Biochemist: The target is an HPt domain-containing protein from Alphaproteobacteria.

Target sequence: MSTGPGSGGGAVDFDHLETYCAGDMQVVTDVLVVFREQAQAWAERLADPGEGGPSEGWRDLAHTIKGAARGIGALALGEAADRAEHGAPSDLAAVRAELDAAVAEVEGYLTRIGGG

Starting binder: SEEERRELLRRRAAFEFISLLGDLLAEASTGEDPDYSDEEWEEIYSAVRNAARYNGIDRLRKQLEKLLRKKLSPERAERIIRIFDEAFEEAAQ

Structural biologist: All the structures and binding effects here come from computation, not measurement.

Biochemist: The first step is Glu7Leu, in the binder's first helix, where the glutamate has no stable target contact. Claim: the variant and the starting design bind about equally. True or false?

Structural biologist: False; the variant is predicted to bind better and becomes the parent. Leucine makes no stable contact either, so the effect may be indirect, perhaps because leucine favors helices.

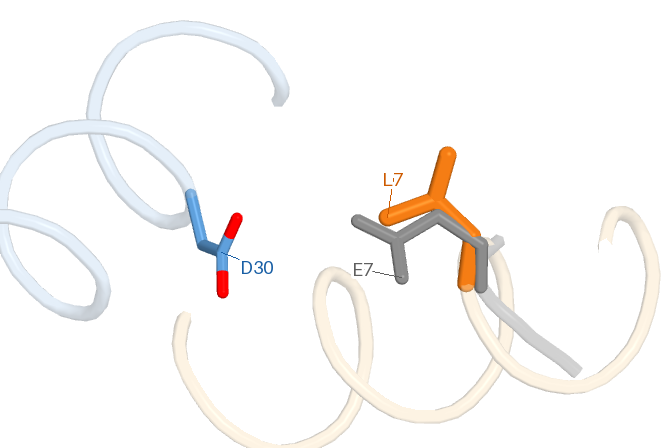
Glu7Leu near target Asp30, with the old side chain gray, the new one orange and target residues blue. In every panel, a dashed line is a polar contact in that particular model; the discussion ignores those that don't recur across predictions.

Biochemist: Binder Ser19 grazes target Gly67, Ala68 and Gly71. Does Ser19Phe reduce affinity?

Structural biologist: Yes, predicted affinity decreases, so the parent stays. The ring lies against target Thr64, Gly67 and Ala68, but binder Asp23 loses its salt bridge to target Arg70. A bulky group may hold the two helices apart.

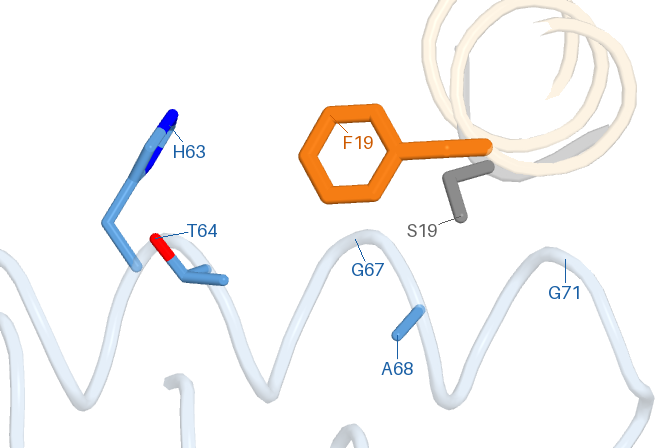
Ser19Phe with target Thr64, Gly67, Ala68 and Gly71.

Biochemist: Binder Ile18 nestles among target Tyr20, Cys21, Val31 and Gly71. How would you rate Ile18His?

Structural biologist: Neutral, most likely, going by the prediction, and isoleucine stays. Histidine keeps only Tyr20 and Val31. Its ring may cover enough of that nonpolar patch to compensate.

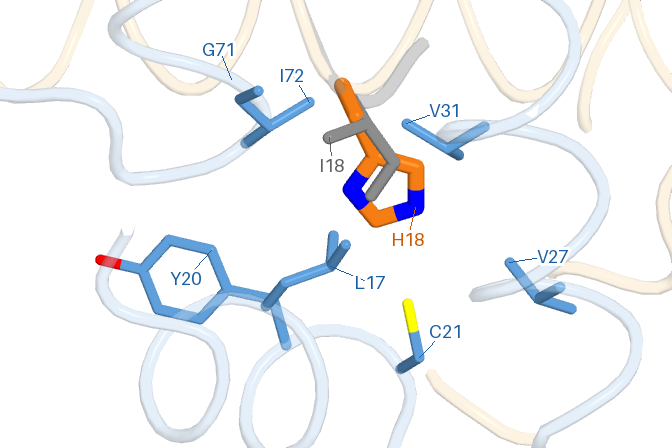
Ile18His among target Tyr20, Cys21, Val31 and Gly71.

Biochemist: Next come Arg11Ile, Arg12Leu and Leu25Val together. Binder Arg11 forms a salt bridge with target Asp30, Arg12 brushes target Val34 and Gln38, and Leu25 rests on target Tyr20. Would binding be unaffected?

Structural biologist: No, predicted binding drops sharply, with no reliable docked arrangement, and the set is discarded. Losing the salt bridge is a plausible cause, but three simultaneous mutations leave that open.

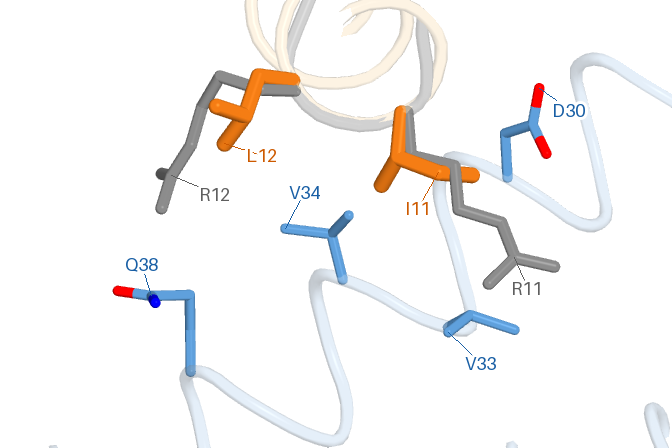
Arg11Ile and Arg12Leu overlaid on the parent's pose, near target Asp30, Val34 and Gln38.

Biochemist: Is Arg11Glu alone, at that same bridge to target Asp30, a neutral change?

Structural biologist: No, it's predicted to be highly detrimental, and arginine stays. The binder again has no dependable placement. The mutation swaps an attraction for two facing negative charges, which suggests Asp30 needs a positive partner here.

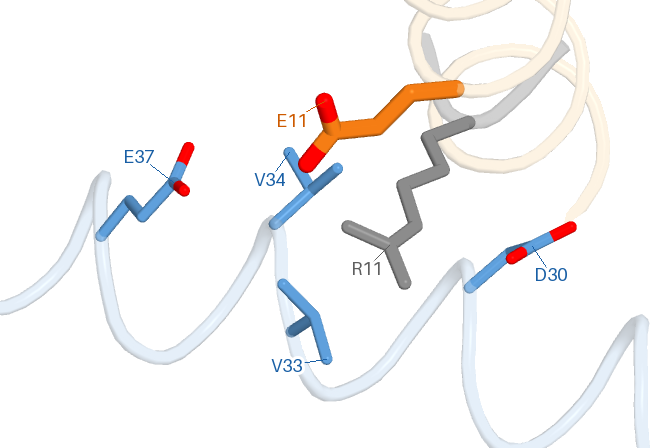
Arg11Glu overlaid on the parent's pose, near target Asp30, Val33, Val34 and Glu37.

Biochemist: Binder Gly22 lightly touches target Tyr20, Arg70 and Gly71. Tell me plainly whether Gly22Ala helps or harms.

Structural biologist: It harms predicted binding and is dropped. The added methyl presses against Tyr20. Alanine usually stabilizes a helix better than glycine, so I suspect the target comes too close here to leave it room.

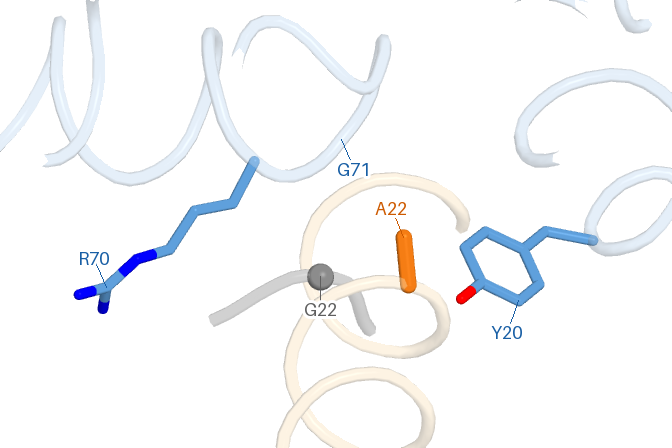
Gly22Ala beside target Tyr20, Arg70 and Gly71.

Biochemist: Now Arg11Val, Arg12Ile and Ser19Asp. The binder's arginines meet target Asp30 and the Val34 and Gln38 patch, respectively, while its serine skims target Gly67, Ala68 and Gly71. Claim: variant and parent bind about equally.

Structural biologist: False; the variant is predicted to bind far worse, with no trustworthy pose, so none of it is kept. The Asp30 bridge to position 11 is removed again, though burying an aspartate or putting two beta-branched residues in a helix could also contribute.

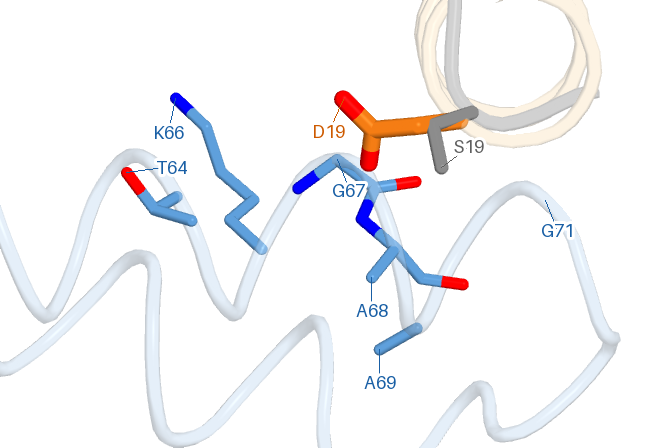
Ser19Asp overlaid on the parent's pose, near target Thr64, Gly67, Ala68 and Gly71.

Biochemist: In the binder's third helix, Leu67 leans on target Thr19 and Tyr20. Does Leu67Asn reduce affinity?

Structural biologist: No, predicted affinity increases, and this is the new parent. Asparagine stays against Thr19 and hydrogen-bonds to its backbone. Binder Leu60 also reaches target Asp24, while the binder's Ile18 lets go of target Tyr20 and its Asp23 of target Arg70. A short amide probably suits the exposed backbone near the end of this target helix.

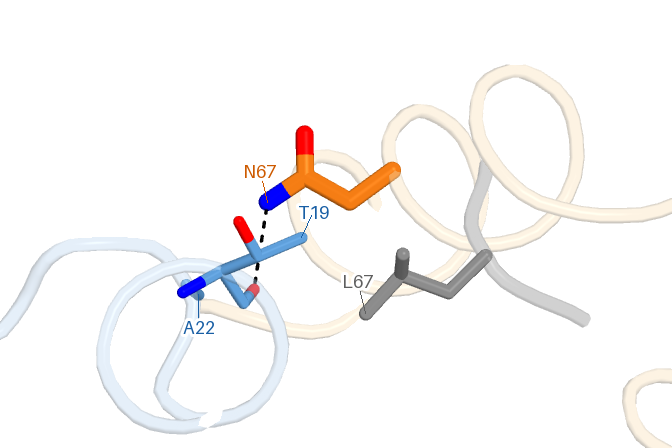
Leu67Asn near target Thr19 and Ala22, with the old binder overlaid on the new pose.

Biochemist: Arg59, in the same binder helix, has no lasting target contact. Rate Arg59Lys.

Structural biologist: Very harmful, most likely: the prediction cannot place the binder with confidence, so the parent stands. The charge is unchanged, and the contacts offer no explanation.

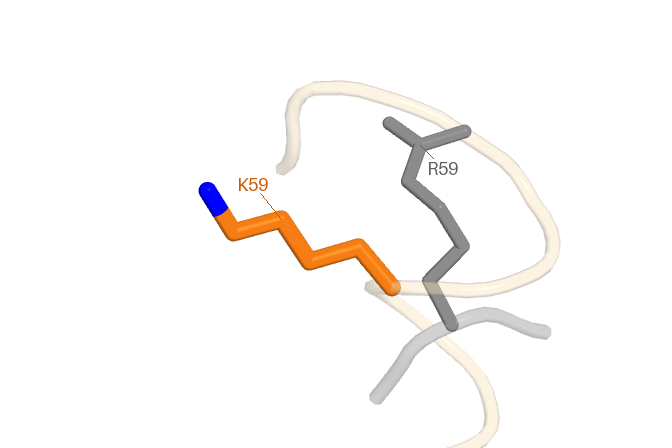
Arg59Lys overlaid on the parent's pose, with no target residue close enough to draw.

Biochemist: Take Leu21Tyr, Lys71Arg and Leu72Val. Binder Leu21 and Lys71 lie against target Tyr20, and Leu72, in a loop, just reaches it. Is it true that binding would be unaffected?

Structural biologist: Yes, essentially unaffected in the prediction, and the set is not adopted. The new tyrosine keeps the Tyr20 contact, arginine only grazes it and valine falls away. Binder Asp23 regains target Arg70, while the binder's Leu64 loses target Tyr20 and its Asn67 sits less snugly on target Thr19. Gains and losses may cancel.

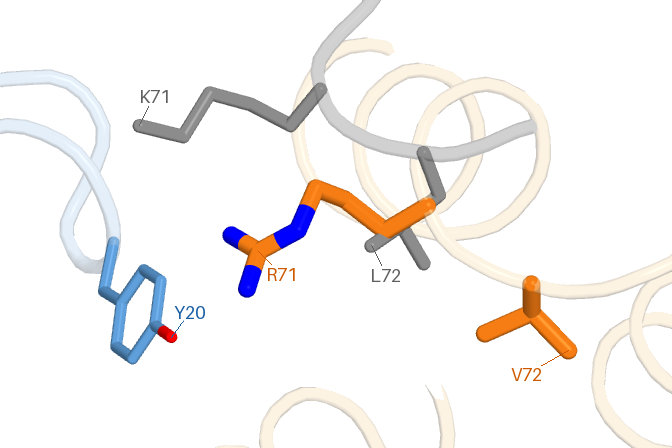
Lys71Arg and Leu72Val near target Tyr20, with the old binder overlaid on the new pose.

Biochemist: What about Leu9Glu, Ala51Pro and Asn67Leu? Binder Leu9 and Ala51 have no steady target contacts, and Asn67 bonds to the backbone of target Thr19. Is the combination neutral?

Structural biologist: No, it's computed to be severely detrimental, gives no credible pose and is rejected. Leucine cannot make that hydrogen bond, but earlier designs dock with Leu67. Proline disrupting the binder's second helix is therefore another suspect, though nothing isolates it.

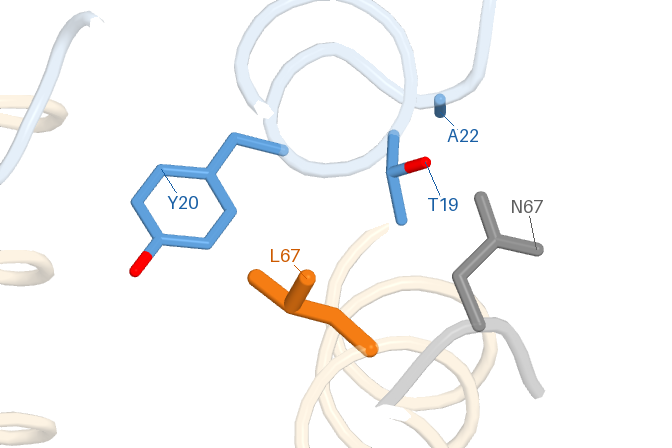
Asn67Leu near target Thr19, Tyr20 and Ala22.

Biochemist: Asn50, in that second helix, makes no regular contact with the target. Does Asn50Asp help or harm?

Structural biologist: It harms predicted binding greatly, so asparagine stays. Aspartate has no steady contact either. The bridge from binder Asp23 to target Arg70 returns, but binder Leu60 and Asn67 lose packing against target Asp24 and Thr19, respectively. The new charge might disturb the binder's own fold; the contacts don't settle it.

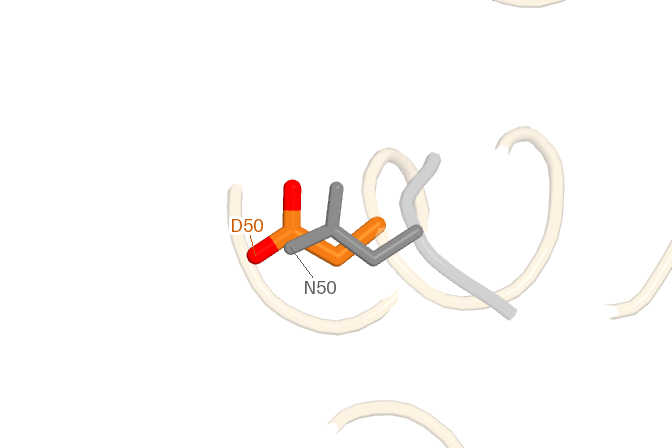
Asn50Asp, with no target residue close enough to draw.

Biochemist: Asn67His replaces the binder's hydrogen-bond partner for target Thr19. True or false: variant and parent bind about equally?

Structural biologist: False; the variant is modelled as binding far worse and is set aside. Histidine hardly reaches Thr19 and makes no such bond, while binder Leu60 and Leu64 lose target Asp24 and Tyr20, respectively. Polarity alone seems insufficient; asparagine's length and geometry probably matter.

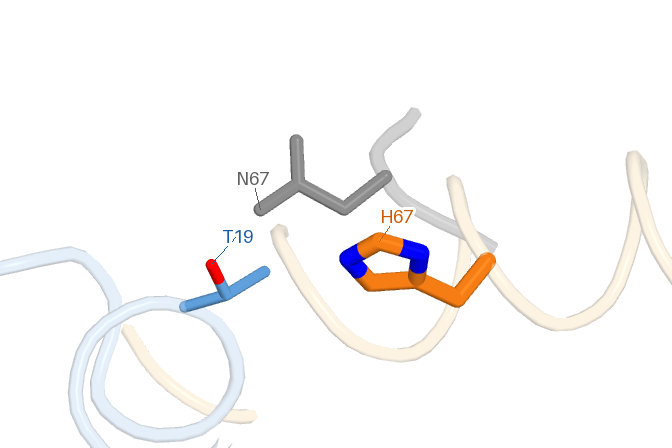
Asn67His near target Thr19, with the old binder overlaid on the new pose.

Biochemist: This step combines Asn55Leu, Arg59Lys and Arg79Glu. Binder Asn55, in the second helix, skims target Val27 and Asp30. Arg59 and the fourth helix's Arg79 have no stable target contacts. Does affinity fall?

Structural biologist: No, predicted affinity rises, and all three enter the parent. Leu55 brushes target Val27, Lys59 brushes target Ala22, and Glu79 stays clear. Binder Asp23 and Glu27 now both bridge to target Arg70, and binder Ile18 regains target Tyr20. Binder Leu60 gives up target Ala22 and Asp24, and binder Leu64 leaves Tyr20.

A slight reseating of the binder may explain the gain, but no single mutation can take the credit. Arg59Lys alone fares very badly, so its effect seems to depend on context.

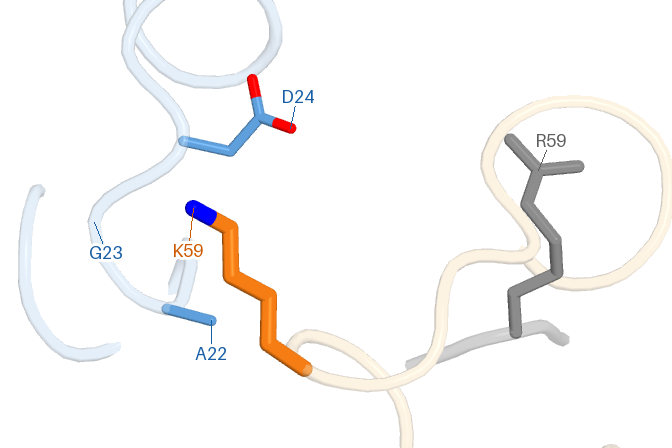
Arg59Lys near target Ala22, Gly23 and Asp24, with the old binder overlaid on the new pose.

Biochemist: Binder Ile18 again touches target Tyr20, Cys21, Val31 and Gly71. How does Ile18Leu rate?

Structural biologist: Very harmful, by the prediction, so isoleucine remains. Leucine touches the same four residues, and binder Gln63 even gains target Tyr20, so the contacts don't explain it. Exact shape may matter, although histidine's neutral result in an earlier parent rules out a simple need for isoleucine's branching.

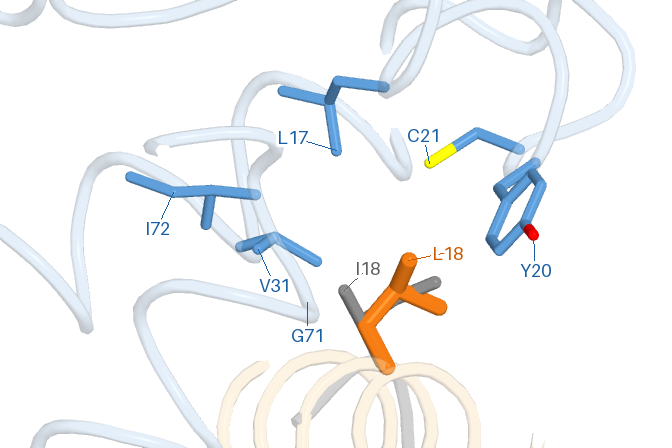
Ile18Leu among target Tyr20, Cys21, Val31 and Gly71.

Biochemist: Binder Ser19 now sits lightly by target Gly67 and Ala68. Would Ser19Glu leave binding unaffected?

Structural biologist: No, predicted binding drops, and serine is kept. Glutamate presses more closely on both residues, which offer its charge no partner. Phenylalanine also adds contact here and does worse, so limited space is a likely common cause.

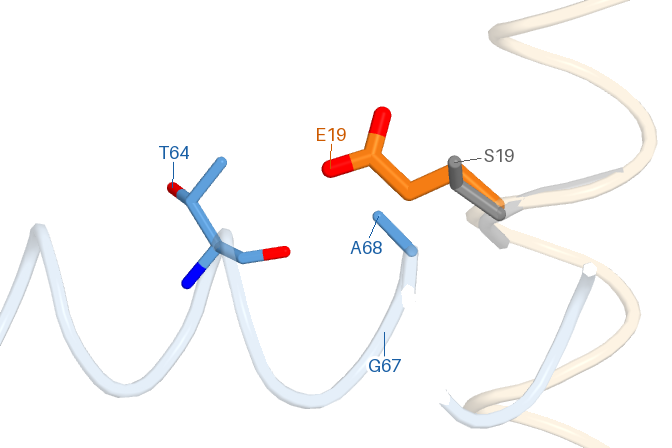
Ser19Glu against target Thr64, Gly67 and Ala68.

Biochemist: Consider Ile18Pro, Leu25Ile and Glu27Asp, all in the binder's first helix. Ile18 fills its four-residue patch, Leu25 rests on target Tyr20, and Glu27 pairs with target Arg70 while lying near the like-charged target Asp82. Is that neutral?

Structural biologist: No, it's predicted to be strongly detrimental, with no convincing pose, and the parent is unchanged. Proline could kink the main binding helix, and the shorter aspartate might miss Arg70, but these effects can't be separated.

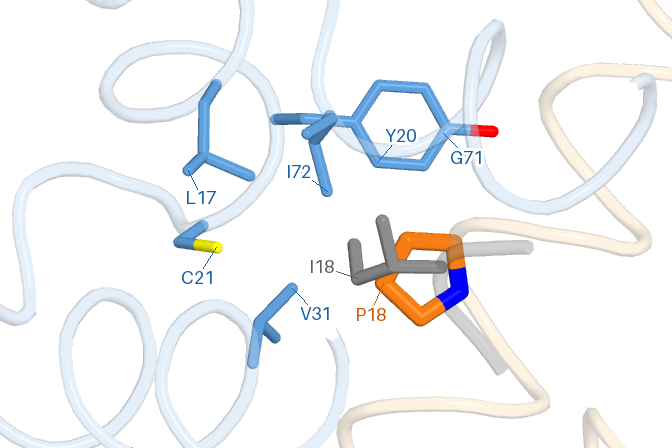
Ile18Pro among target Tyr20, Cys21, Val31 and Gly71.

Biochemist: Binder Ala14 has slight contact with target Val27, Asp30 and Val31. Plainly, does Ala14Phe help or harm?

Structural biologist: It harms predicted binding substantially and is not kept. The ring settles on Val27 and Asp30, and binder Phe15 and Leu60 gain target Val31 and Ala22, respectively. However, binder Ile18 loses target Tyr20 and Cys21, and binder Gln63 loses Ala22. The ring probably acts as a wedge.

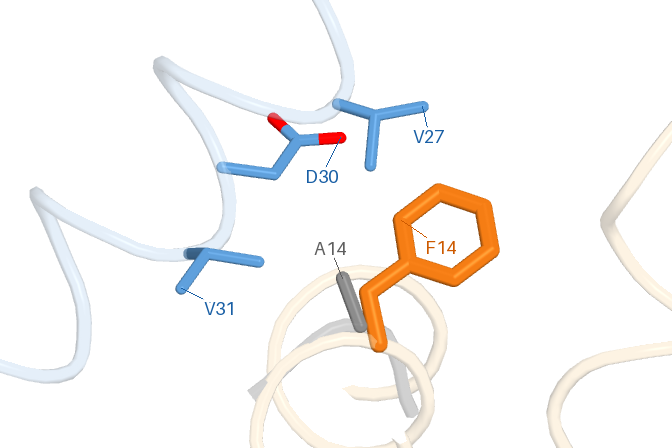
Ala14Phe against target Val27, Asp30 and Val31.

Biochemist: Which design is best overall?

Structural biologist: The one carrying Glu7Leu, Asn55Leu, Arg59Lys, Leu67Asn and Arg79Glu. It is predicted to bind far better than the start, with a confidently modelled interface.

Final binder: SEEERRLLLRRRAAFEFISLLGDLLAEASTGEDPDYSDEEWEEIYSAVRNAARYLGIDKLRKQLEKNLRKKLSPERAEEIIRIFDEAFEEAAQ

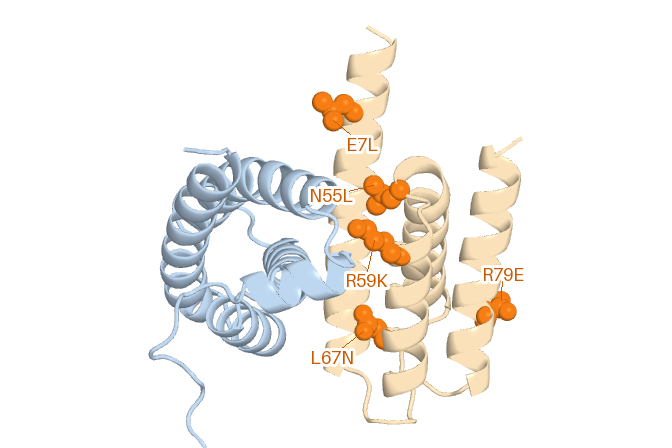
The final complex, with the target pale blue, the binder pale orange and side chains that differ from the start as orange spheres.

Biochemist: So what does this target want from a binder?

Structural biologist: The predictions favor a close-fitting helix with a nonpolar center and charged flanks. Binder Phe15, never varied here, sits among target Val34, Phe35, Gln38, Trp42 and Ala68. Binder Ile18 covers target Tyr20, Cys21, Val31 and Gly71, and binder Leu25 adds to the Tyr20 contact. On one flank, the binder's positive Arg10 and Arg11 pair with target Asp30; on the other, its acidic Asp23 and Glu27 pair with target Arg70.

Binder Ile57, Leu60 and Gln63 extend the interface across target Thr19, Cys21, Ala22 and Asp24. Asparagine is the favored residue tried at binder position 67, though its hydrogen bond is not among the final model's main contacts.

The predictions also favor keeping binder positions 14, 19 and 22 small. They argue against an acid at 11, leucine at 18, aspartate at 50 and, less certainly, proline within the helices. Extra contact is not enough when it comes from enlarging a side chain where the helices already meet.